# Editing a nanobody against a Physalacriaceae protein

The target is a reverse transcriptase zinc-binding domain-containing protein from the fungal family Physalacriaceae, possibly just one domain of it.

Target sequence: MLLPFYDQHAPPEHPYLRASSAYSALVQLYARSDQLDTTYTRFRRFGNVSPMCISGCDALETVHHVFVSCPAYNAFRQHATQILITETSRILDSAEVPLLICRSFLQVVRRLFEDGPNWPQSLSRFYLGLTPPLPALTGSTGAKTSRLLVRIAHTWHTSCIRLAGRIWAEYRRTVRPAPSKKKTNVVAIDLPSFLSPLLLS

Starting nanobody: QVQLVESGGGLVQPGGSLRLSCVASGFTSSFYMLNWFRQAPGKEREFVAGVFYPEGFTYYADSVKGRFTVSRDDAKNTVYLQMNSLKPEDTGVYYCKRRSDDLKGSLWGQGTQVTVSS

Predicted structure:
Amino acid sequence: MLLPFYDQHAPPEHPYLRASSAYSALVQLYARSDQLDTTYTRFRRFGNVSPMCISGCDALETVHHVFVSCPAYNAFRQHATQILITETSRILDSAEVPLLICRSFLQVVRRLFEDGPNWPQSLSRFYLGLTPPLPALTGSTGAKTSRLLVRIAHTWHTSCIRLAGRIWAEYRRTVRPAPSKKKTNVVAIDLPSFLSPLLLS
Amino acid sequence: QVQLVESGGGLVQPGGSLRLSCVASGFTSSFYMLNWFRQAPGKEREFVAGVFYPEGFTYYADSVKGRFTVSRDDAKNTVYLQMNSLKPEDTGVYYCKRRSDDLKGSLWGQGTQVTVSS
């Protein structure tokens, strides 16, 4: 079984996945089940193609490389990081969270889309809809503290899923310039081209 | 004793620029969050831009990203909001708000009026 992240069971349910775009949700499903197709996965499967990054990086084009490491998508990650810092700062400020704790959250979020020590094994898994552990809130585990942590976690998960969808859409556009029938009128309804059987050829 | 004073507001045509200043005095801490907010008549105060020091994280609302820039002059204890490509929707009273570890809670400035009118 090739579901290394979930021990072959269904991916974890996240409430905001049901309210997010269908494209981003499908990217999550395929990422979590190791079904995203890169040059490295094609090389492993067929052996008749280069496993190297199509963007010209001196690196294997793994799924992790595409989402986390490839410089071609640095602008996407930087933009998403800026949005997430903004949203996290607003939540922390409105709840009057002590500044030392705010610092801890902001230091985690600024590198959320990068490999680093805040992630288990120092590997970012944001494209699976996961986040690093949230910093502890000093003191209470009461209802107000729990709601604040839920708001922050929801914000972080939503950003991870959105960024993963955007990077994957751009990757597919670069690797396979869109045929005329790929673009549709409704963002959330269309089946992404990477999920069609034609992409497996 | 401690205070924040905004300045630099005024009347400007669409597409114009203004630079707001938030001068902090009486503070001893270098560990703070300073955020710009704005309030249009009849609307709730909304976040515009901010900075978290000492790390220097800057962050912006989507509506102003690319047009507004936060900067700081450490020697003058002043945080600036450079506002370019101004639109009528940017009209409002602009406030700076500081939270720092030498304050209880937040301190707000008095506000400065920005009017963008064609």

The site spans two helical stretches, from His79 to Asp93 and from Leu99 to Arg110, joined by a loop carrying Glu96 and Val97. It mixes hydrophobic and charged side chains. Numbering runs sequentially along each chain, without an antibody scheme, and every edit is to the binder. All structures and binding effects here are inferred by computation, not observed.

## 1. Position 106

Problem: What does changing serine 106 to glycine in CDR3 do?

Solution: The variant ranks lower, so serine stays. Serine grazes target Glu96, while glycine makes no lasting contact. So faint a contact explains little; glycine's extra flexibility may contribute.

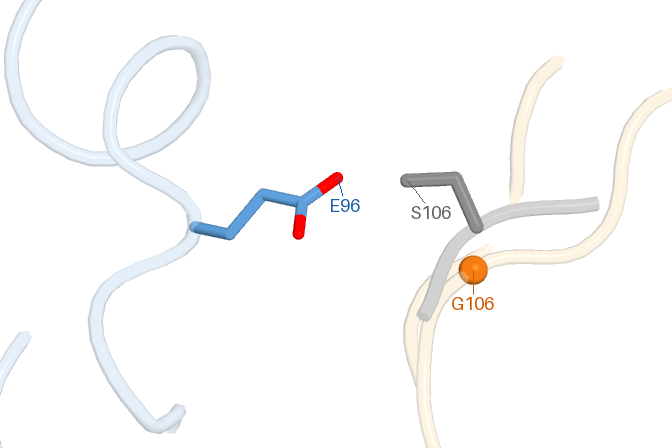
Serine 106 to glycine near target Glu96, with the old side chain gray, the new orange and target residues blue. Each close-up shows one of several predicted models, with close polar atoms joined by dashes; some don't hold up in repeat predictions, and the text doesn't count them.

## 2. Position 57

Problem: How does phenylalanine 57 to tyrosine in CDR2 fare?

Solution: The modelled interaction gets stronger, making this the best design so far. Phenylalanine lies against target Leu106, Gln107 and Arg110. Tyrosine gives up Gln107 but keeps the others and hydrogen-bonds to Arg110. Its hydroxyl plausibly suits this charged neighbour.

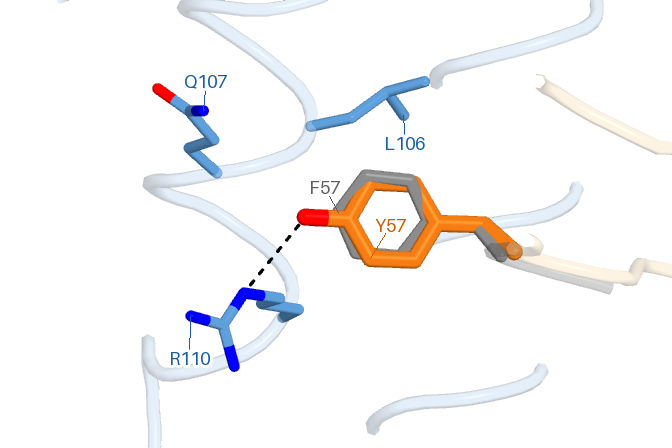
Phenylalanine 57 to tyrosine beside target Leu106, Gln107 and Arg110.

## 3. Positions 35, 52 and 59

Problem: What follows from asparagine 35 to serine in CDR1, with phenylalanine 52 to asparagine and tyrosine 59 to phenylalanine in CDR2?

Solution: The variant falls far behind in the prediction. Ser35 preserves the hydrogen bond to target Asp93. However, Phe52 covered target Cys102, Arg103 and Leu106, whereas Asn52 only brushes Leu106. Phe59 keeps target Thr86 and Ser89 but loses Ile85, and binder Tyr60 loses its backbone hydrogen bond to Thr86. Removing the ring at 52 may be costly, though no edit is isolated.

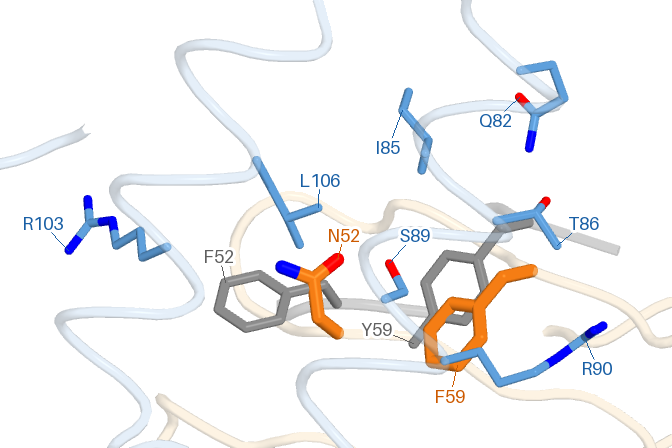
Tyrosine 59 to phenylalanine and phenylalanine 52 to asparagine near target Ile85, Thr86, Ser89, Arg103 and Leu106.

## 4. Positions 57, 97 and 99

Problem: Where does tyrosine 57 to histidine, with lysine 97 to isoleucine and arginine 99 to glutamate in CDR3, leave the design?

Solution: It ranks far lower, and the model cannot place it reliably. Previously, binder Lys97 formed a salt bridge with target Asp93, Arg99 hydrogen-bonded to the backbone of target Glu96 and Val97, and Tyr57 bonded to Arg110. Trading positive charges for a negative one probably suits this acidic patch poorly, but the edits cannot be separated.

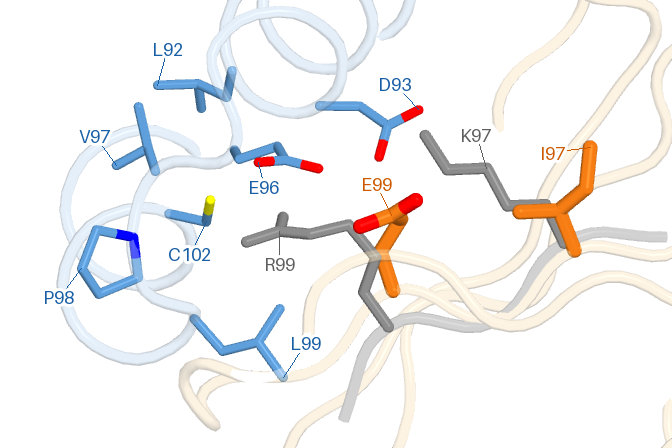
Arginine 99 to glutamate and lysine 97 to isoleucine, overlaid on the earlier pose near target Asp93, Glu96 and Val97.

## 5. Position 32

Problem: What is the effect of tyrosine 32 to tryptophan in CDR1?

Solution: Binding is less likely, by the model. Both rings only skim target Leu99, which binder Arg99 now also contacts. The contacts do not explain the decline.

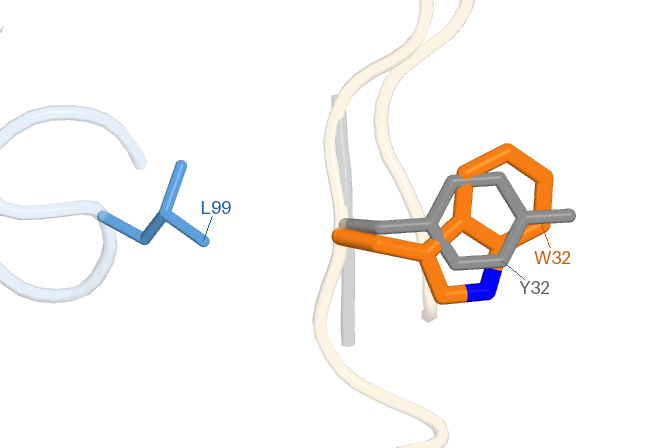
Tyrosine 32 to tryptophan near target Leu99.

## 6. Position 57

Problem: How does tyrosine 57 to threonine compare?

Solution: The two rank about level, and tyrosine stays. Threonine trades packing against target Leu106 and Arg110 for Ile85, while still hydrogen-bonding to Arg110. A small hydroxyl-bearing residue can apparently stand in for the ring.

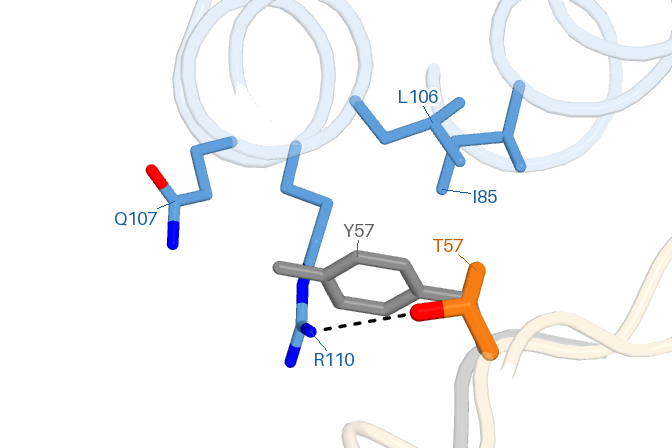
Tyrosine 57 to threonine among target Ile85, Leu106, Gln107 and Arg110.

## 7. Position 99

Problem: What happens with arginine 99 to serine?

Solution: The modelled interaction gets much weaker. Arginine rests against target Glu96 and bonds to the loop backbone; serine merely grazes target Asp93 and Leu99. It likely lacks the reach and charge this loop favors.

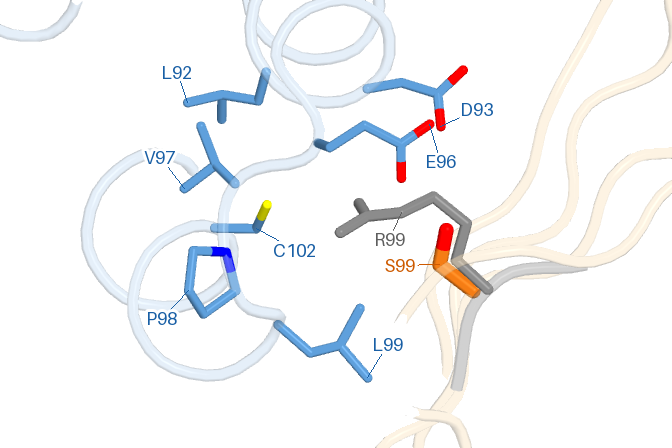
Arginine 99 to serine near target Asp93, Glu96, Val97 and Leu99.

## 8. Positions 52, 57 and 99

Problem: How do phenylalanine 52 to leucine, tyrosine 57 to leucine and arginine 99 to tyrosine fare together?

Solution: They come out far behind in the prediction, with no trustworthy pose. The edits remove both rings contacting target Leu106 and the arginine holding the target loop. Their separate costs are unknown.

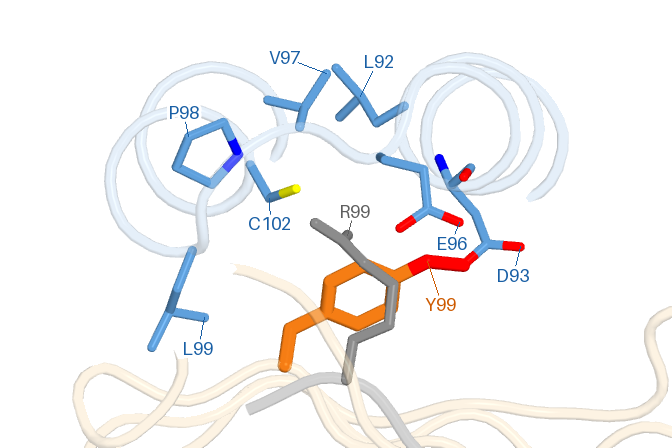
Arginine 99 to tyrosine near target Asp93, Glu96 and Val97.

## 9. Position 31

Problem: What does phenylalanine 31 to tryptophan in CDR1 do?

Solution: This variant is much less likely to bind, by the model. Phenylalanine sits against target Leu99, Leu100 and Arg103; tryptophan loses Leu99. The larger ring may fit this hydrophobic patch awkwardly.

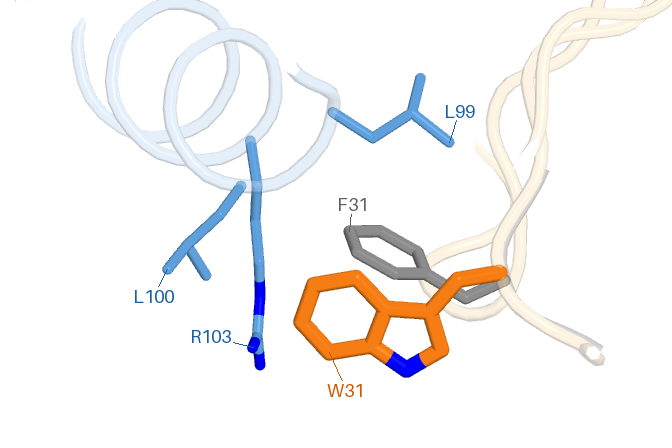
Phenylalanine 31 to tryptophan beside target Leu99, Leu100 and Arg103.

## 10. Positions 32, 57 and 99

Problem: What comes of tyrosine 32 to arginine, tyrosine 57 to aspartate and arginine 99 to histidine?

Solution: The variant ranks far lower, and its placement is uncertain. Tyr32 had only a light contact with target Leu99, while Tyr57 and Arg99 supplied hydrogen bonds. Histidine is shorter than arginine and mostly neutral, which may matter, but all the edits could contribute.

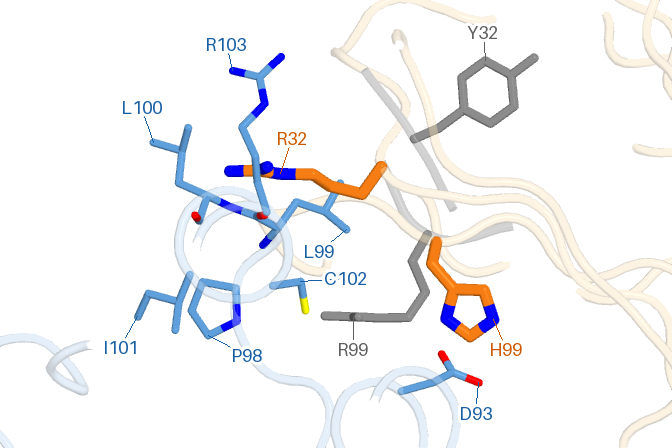
Arginine 99 to histidine and tyrosine 32 to arginine, overlaid on the earlier pose near target Asp93 and Leu99.

## 11. Position 32

Problem: How does tyrosine 32 to serine fare?

Solution: The modelled interaction weakens. Serine skims target Leu99 as tyrosine does, but binder Met33 gains target Ser89 and Leu99, and binder Phe52 loses Cys102. With larger and smaller replacements both ranking lower, tyrosine may help position its neighbours.

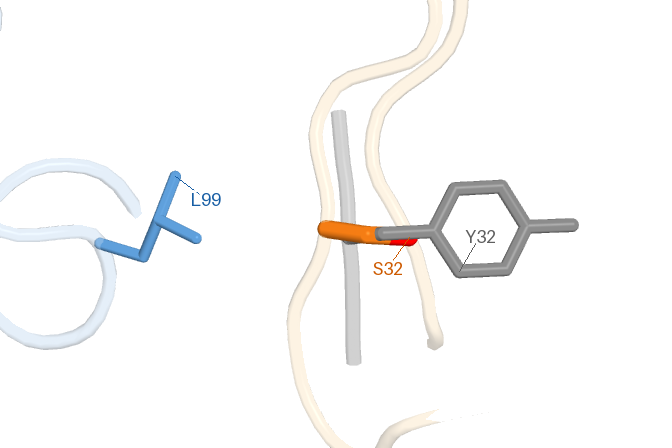
Tyrosine 32 to serine near target Leu99.

## 12. Position 99

Problem: What is the effect of arginine 99 to leucine?

Solution: The design drops far down the ranking, without a dependable pose. Leucine's side chain cannot donate arginine's hydrogen bonds to the backbone of target Glu96 and Val97, a likely cause.

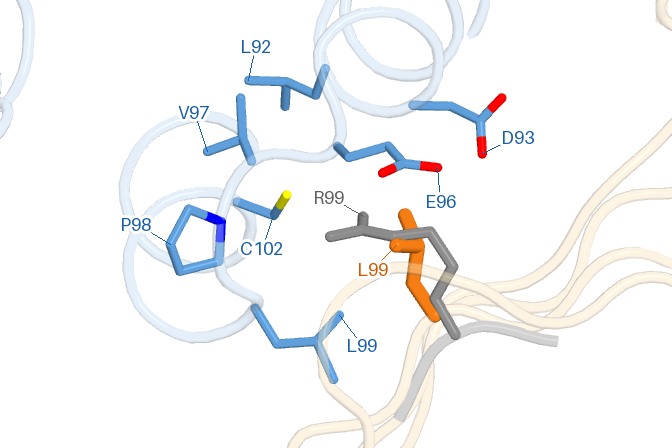
Arginine 99 to leucine near target Asp93, Glu96 and Val97.

## 13. Position 99

Problem: What does arginine 99 to tyrosine do alone?

Solution: Binding becomes far less likely, by the model. Tyrosine packs against target Val97 and Leu99 but loses the backbone hydrogen bonds. Bulk apparently cannot replace a long, positively charged donor.

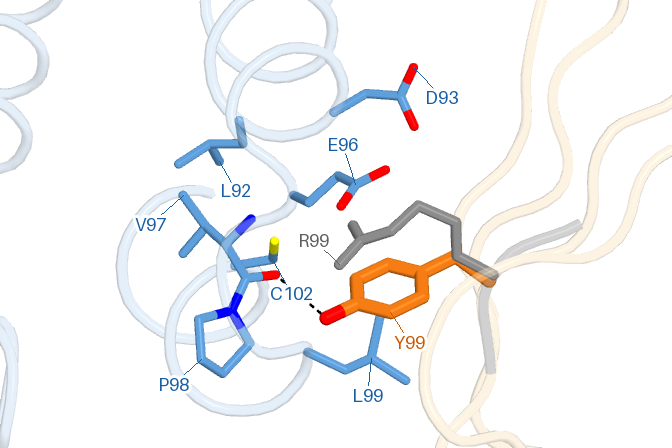
Arginine 99 to tyrosine beside target Glu96, Val97 and Leu99.

## 14. Positions 59, 100 and 106

Problem: What follows from tyrosine 59 to phenylalanine, with serine 100 to asparagine and serine 106 to alanine in CDR3?

Solution: The variant comes out far ahead in the prediction and becomes the best design so far, carrying these edits alongside Tyr57. Phe59 keeps target Ile85, Thr86 and Ser89 and adds Leu106. Asn100 brushes target Leu99 as serine did, and Ala106 loses the faint Glu96 contact.

Elsewhere, binder Met33 gains target Cys102, and framework Phe37 and Phe47 gain Arg90 and Thr86, respectively. Binder Arg99 loses its bond to the Glu96 backbone. Broader packing may explain the gain, but no single edit can be credited: Phe59 also appeared in variant 3, which ranked far lower.

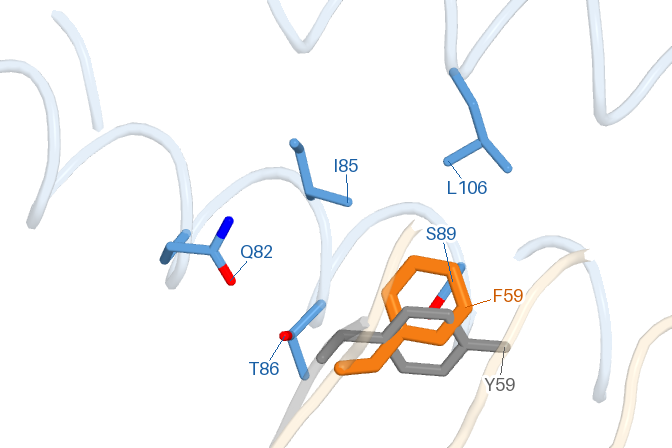
Tyrosine 59 to phenylalanine among target Ile85, Thr86, Ser89 and Leu106.

## 15. Positions 31, 32 and 54

Problem: How do phenylalanine 31 to tyrosine, tyrosine 32 to lysine and, in CDR2, proline 54 to threonine fare?

Solution: Together they rank far lower, with no reliable binding arrangement. Phe31 covered target Leu99, Leu100 and Arg103, while Tyr32 grazed Leu99 and Pro54 grazed Arg103. Added polarity near the leucines or altered loop shape could be responsible.

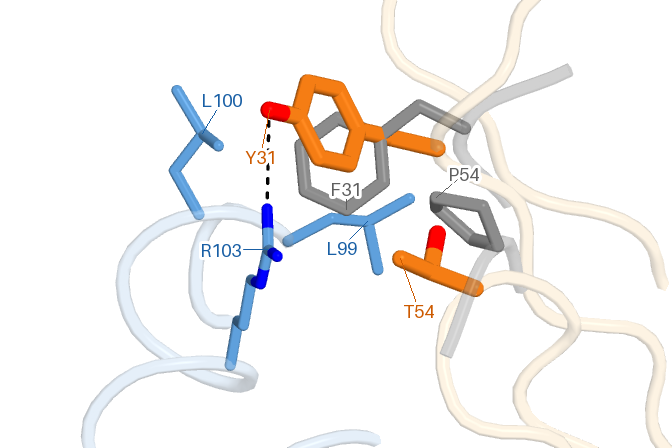
Phenylalanine 31 to tyrosine and proline 54 to threonine near target Leu99, Leu100 and Arg103.

## 16. Positions 52, 54 and 57

Problem: What happens with phenylalanine 52 to leucine, proline 54 to valine and tyrosine 57 to arginine?

Solution: The modelled interaction is far weaker. The binder shifts, and none of the new residues holds a stable contact. Losing the rings against target Cys102, Arg103, Leu106 and Arg110, or repulsion between binder Arg57 and target Arg110, may contribute.

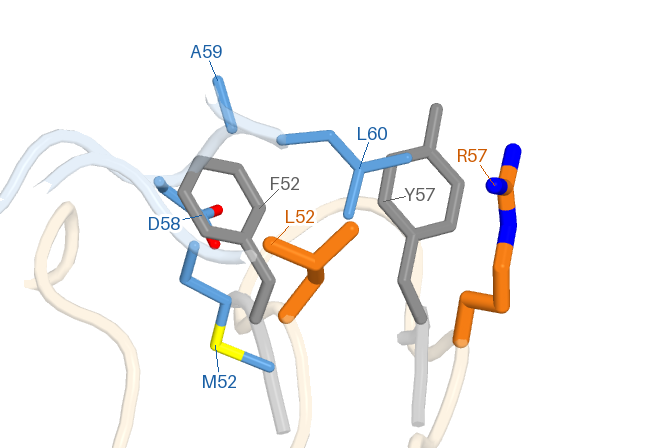
Phenylalanine 52 to leucine and tyrosine 57 to arginine, with the earlier binder overlaid on the new pose near target Met52, Asp58, Ala59 and Leu60.

## 17. Position 100

Problem: How does asparagine 100 to methionine compare?

Solution: The ranking hardly changes, so asparagine stays. Both side chains only brush target Leu99. Binder Met33 and Phe52 gain target Leu99 and binder Asp101 gains Pro98, without clear predicted benefit.

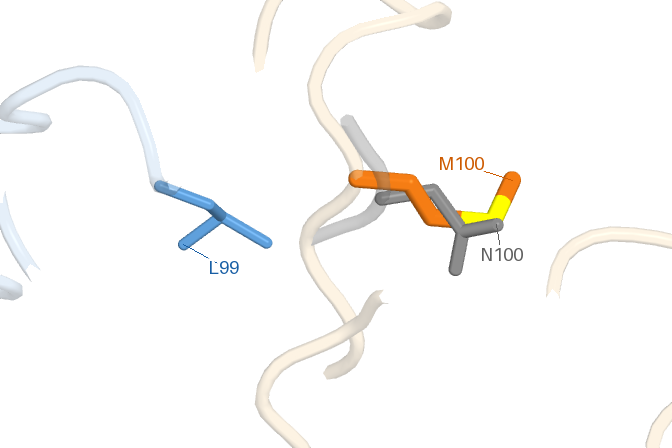
Asparagine 100 to methionine near target Leu99.

## What this target wants

Variant 14 is the overall best and ranks far above the start, with a confidently predicted interface. It carries phenylalanine 57 to tyrosine, tyrosine 59 to phenylalanine, serine 100 to asparagine and serine 106 to alanine.

Final sequence: QVQLVESGGGLVQPGGSLRLSCVASGFTSSFYMLNWFRQAPGKEREFVAGVFYPEGYTFYADSVKGRFTVSRDDAKNTVYLQMNSLKPEDTGVYYCKRRNDDLKGALWGQGTQVTVSS

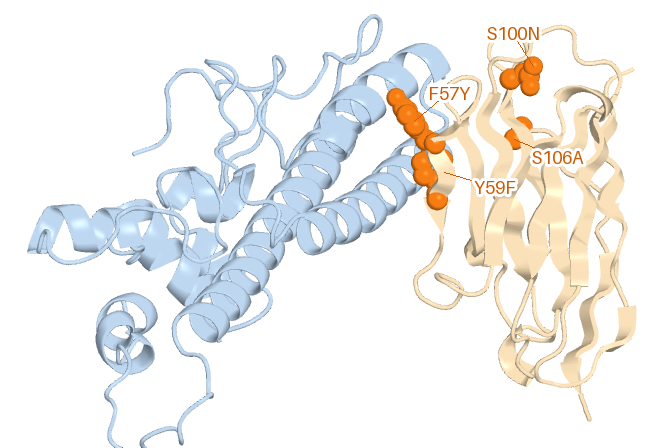
The final complex, with the target pale blue, the binder pale orange and side chains differing from the start as orange spheres.

The predictions favor aromatic packing along the target's helices. Binder Phe31 covers Leu99, Leu100 and Arg103; Phe52 covers Cys102, Arg103 and Leu106; and Phe59 covers Ile85, Thr86, Ser89 and Leu106. Framework Phe37 and Phe47 meet Arg90. Position 57 does well with tyrosine or threonine, although the hydrogen bond to target Arg110 is absent from the final model.

They also favor complementary charge, most clearly binder Arg99, which in the final model pairs with target Asp93 and bonds to the Val97 backbone. Binder Lys97 and Asn35 also engage Asp93, and binder Glu55 pairs with target Arg103.

By the model, avoid replacing Arg99 or Tyr32, enlarging Phe31, or putting glycine at binder position 106. Replacing Phe52 also looks risky, though it was only tested alongside other edits.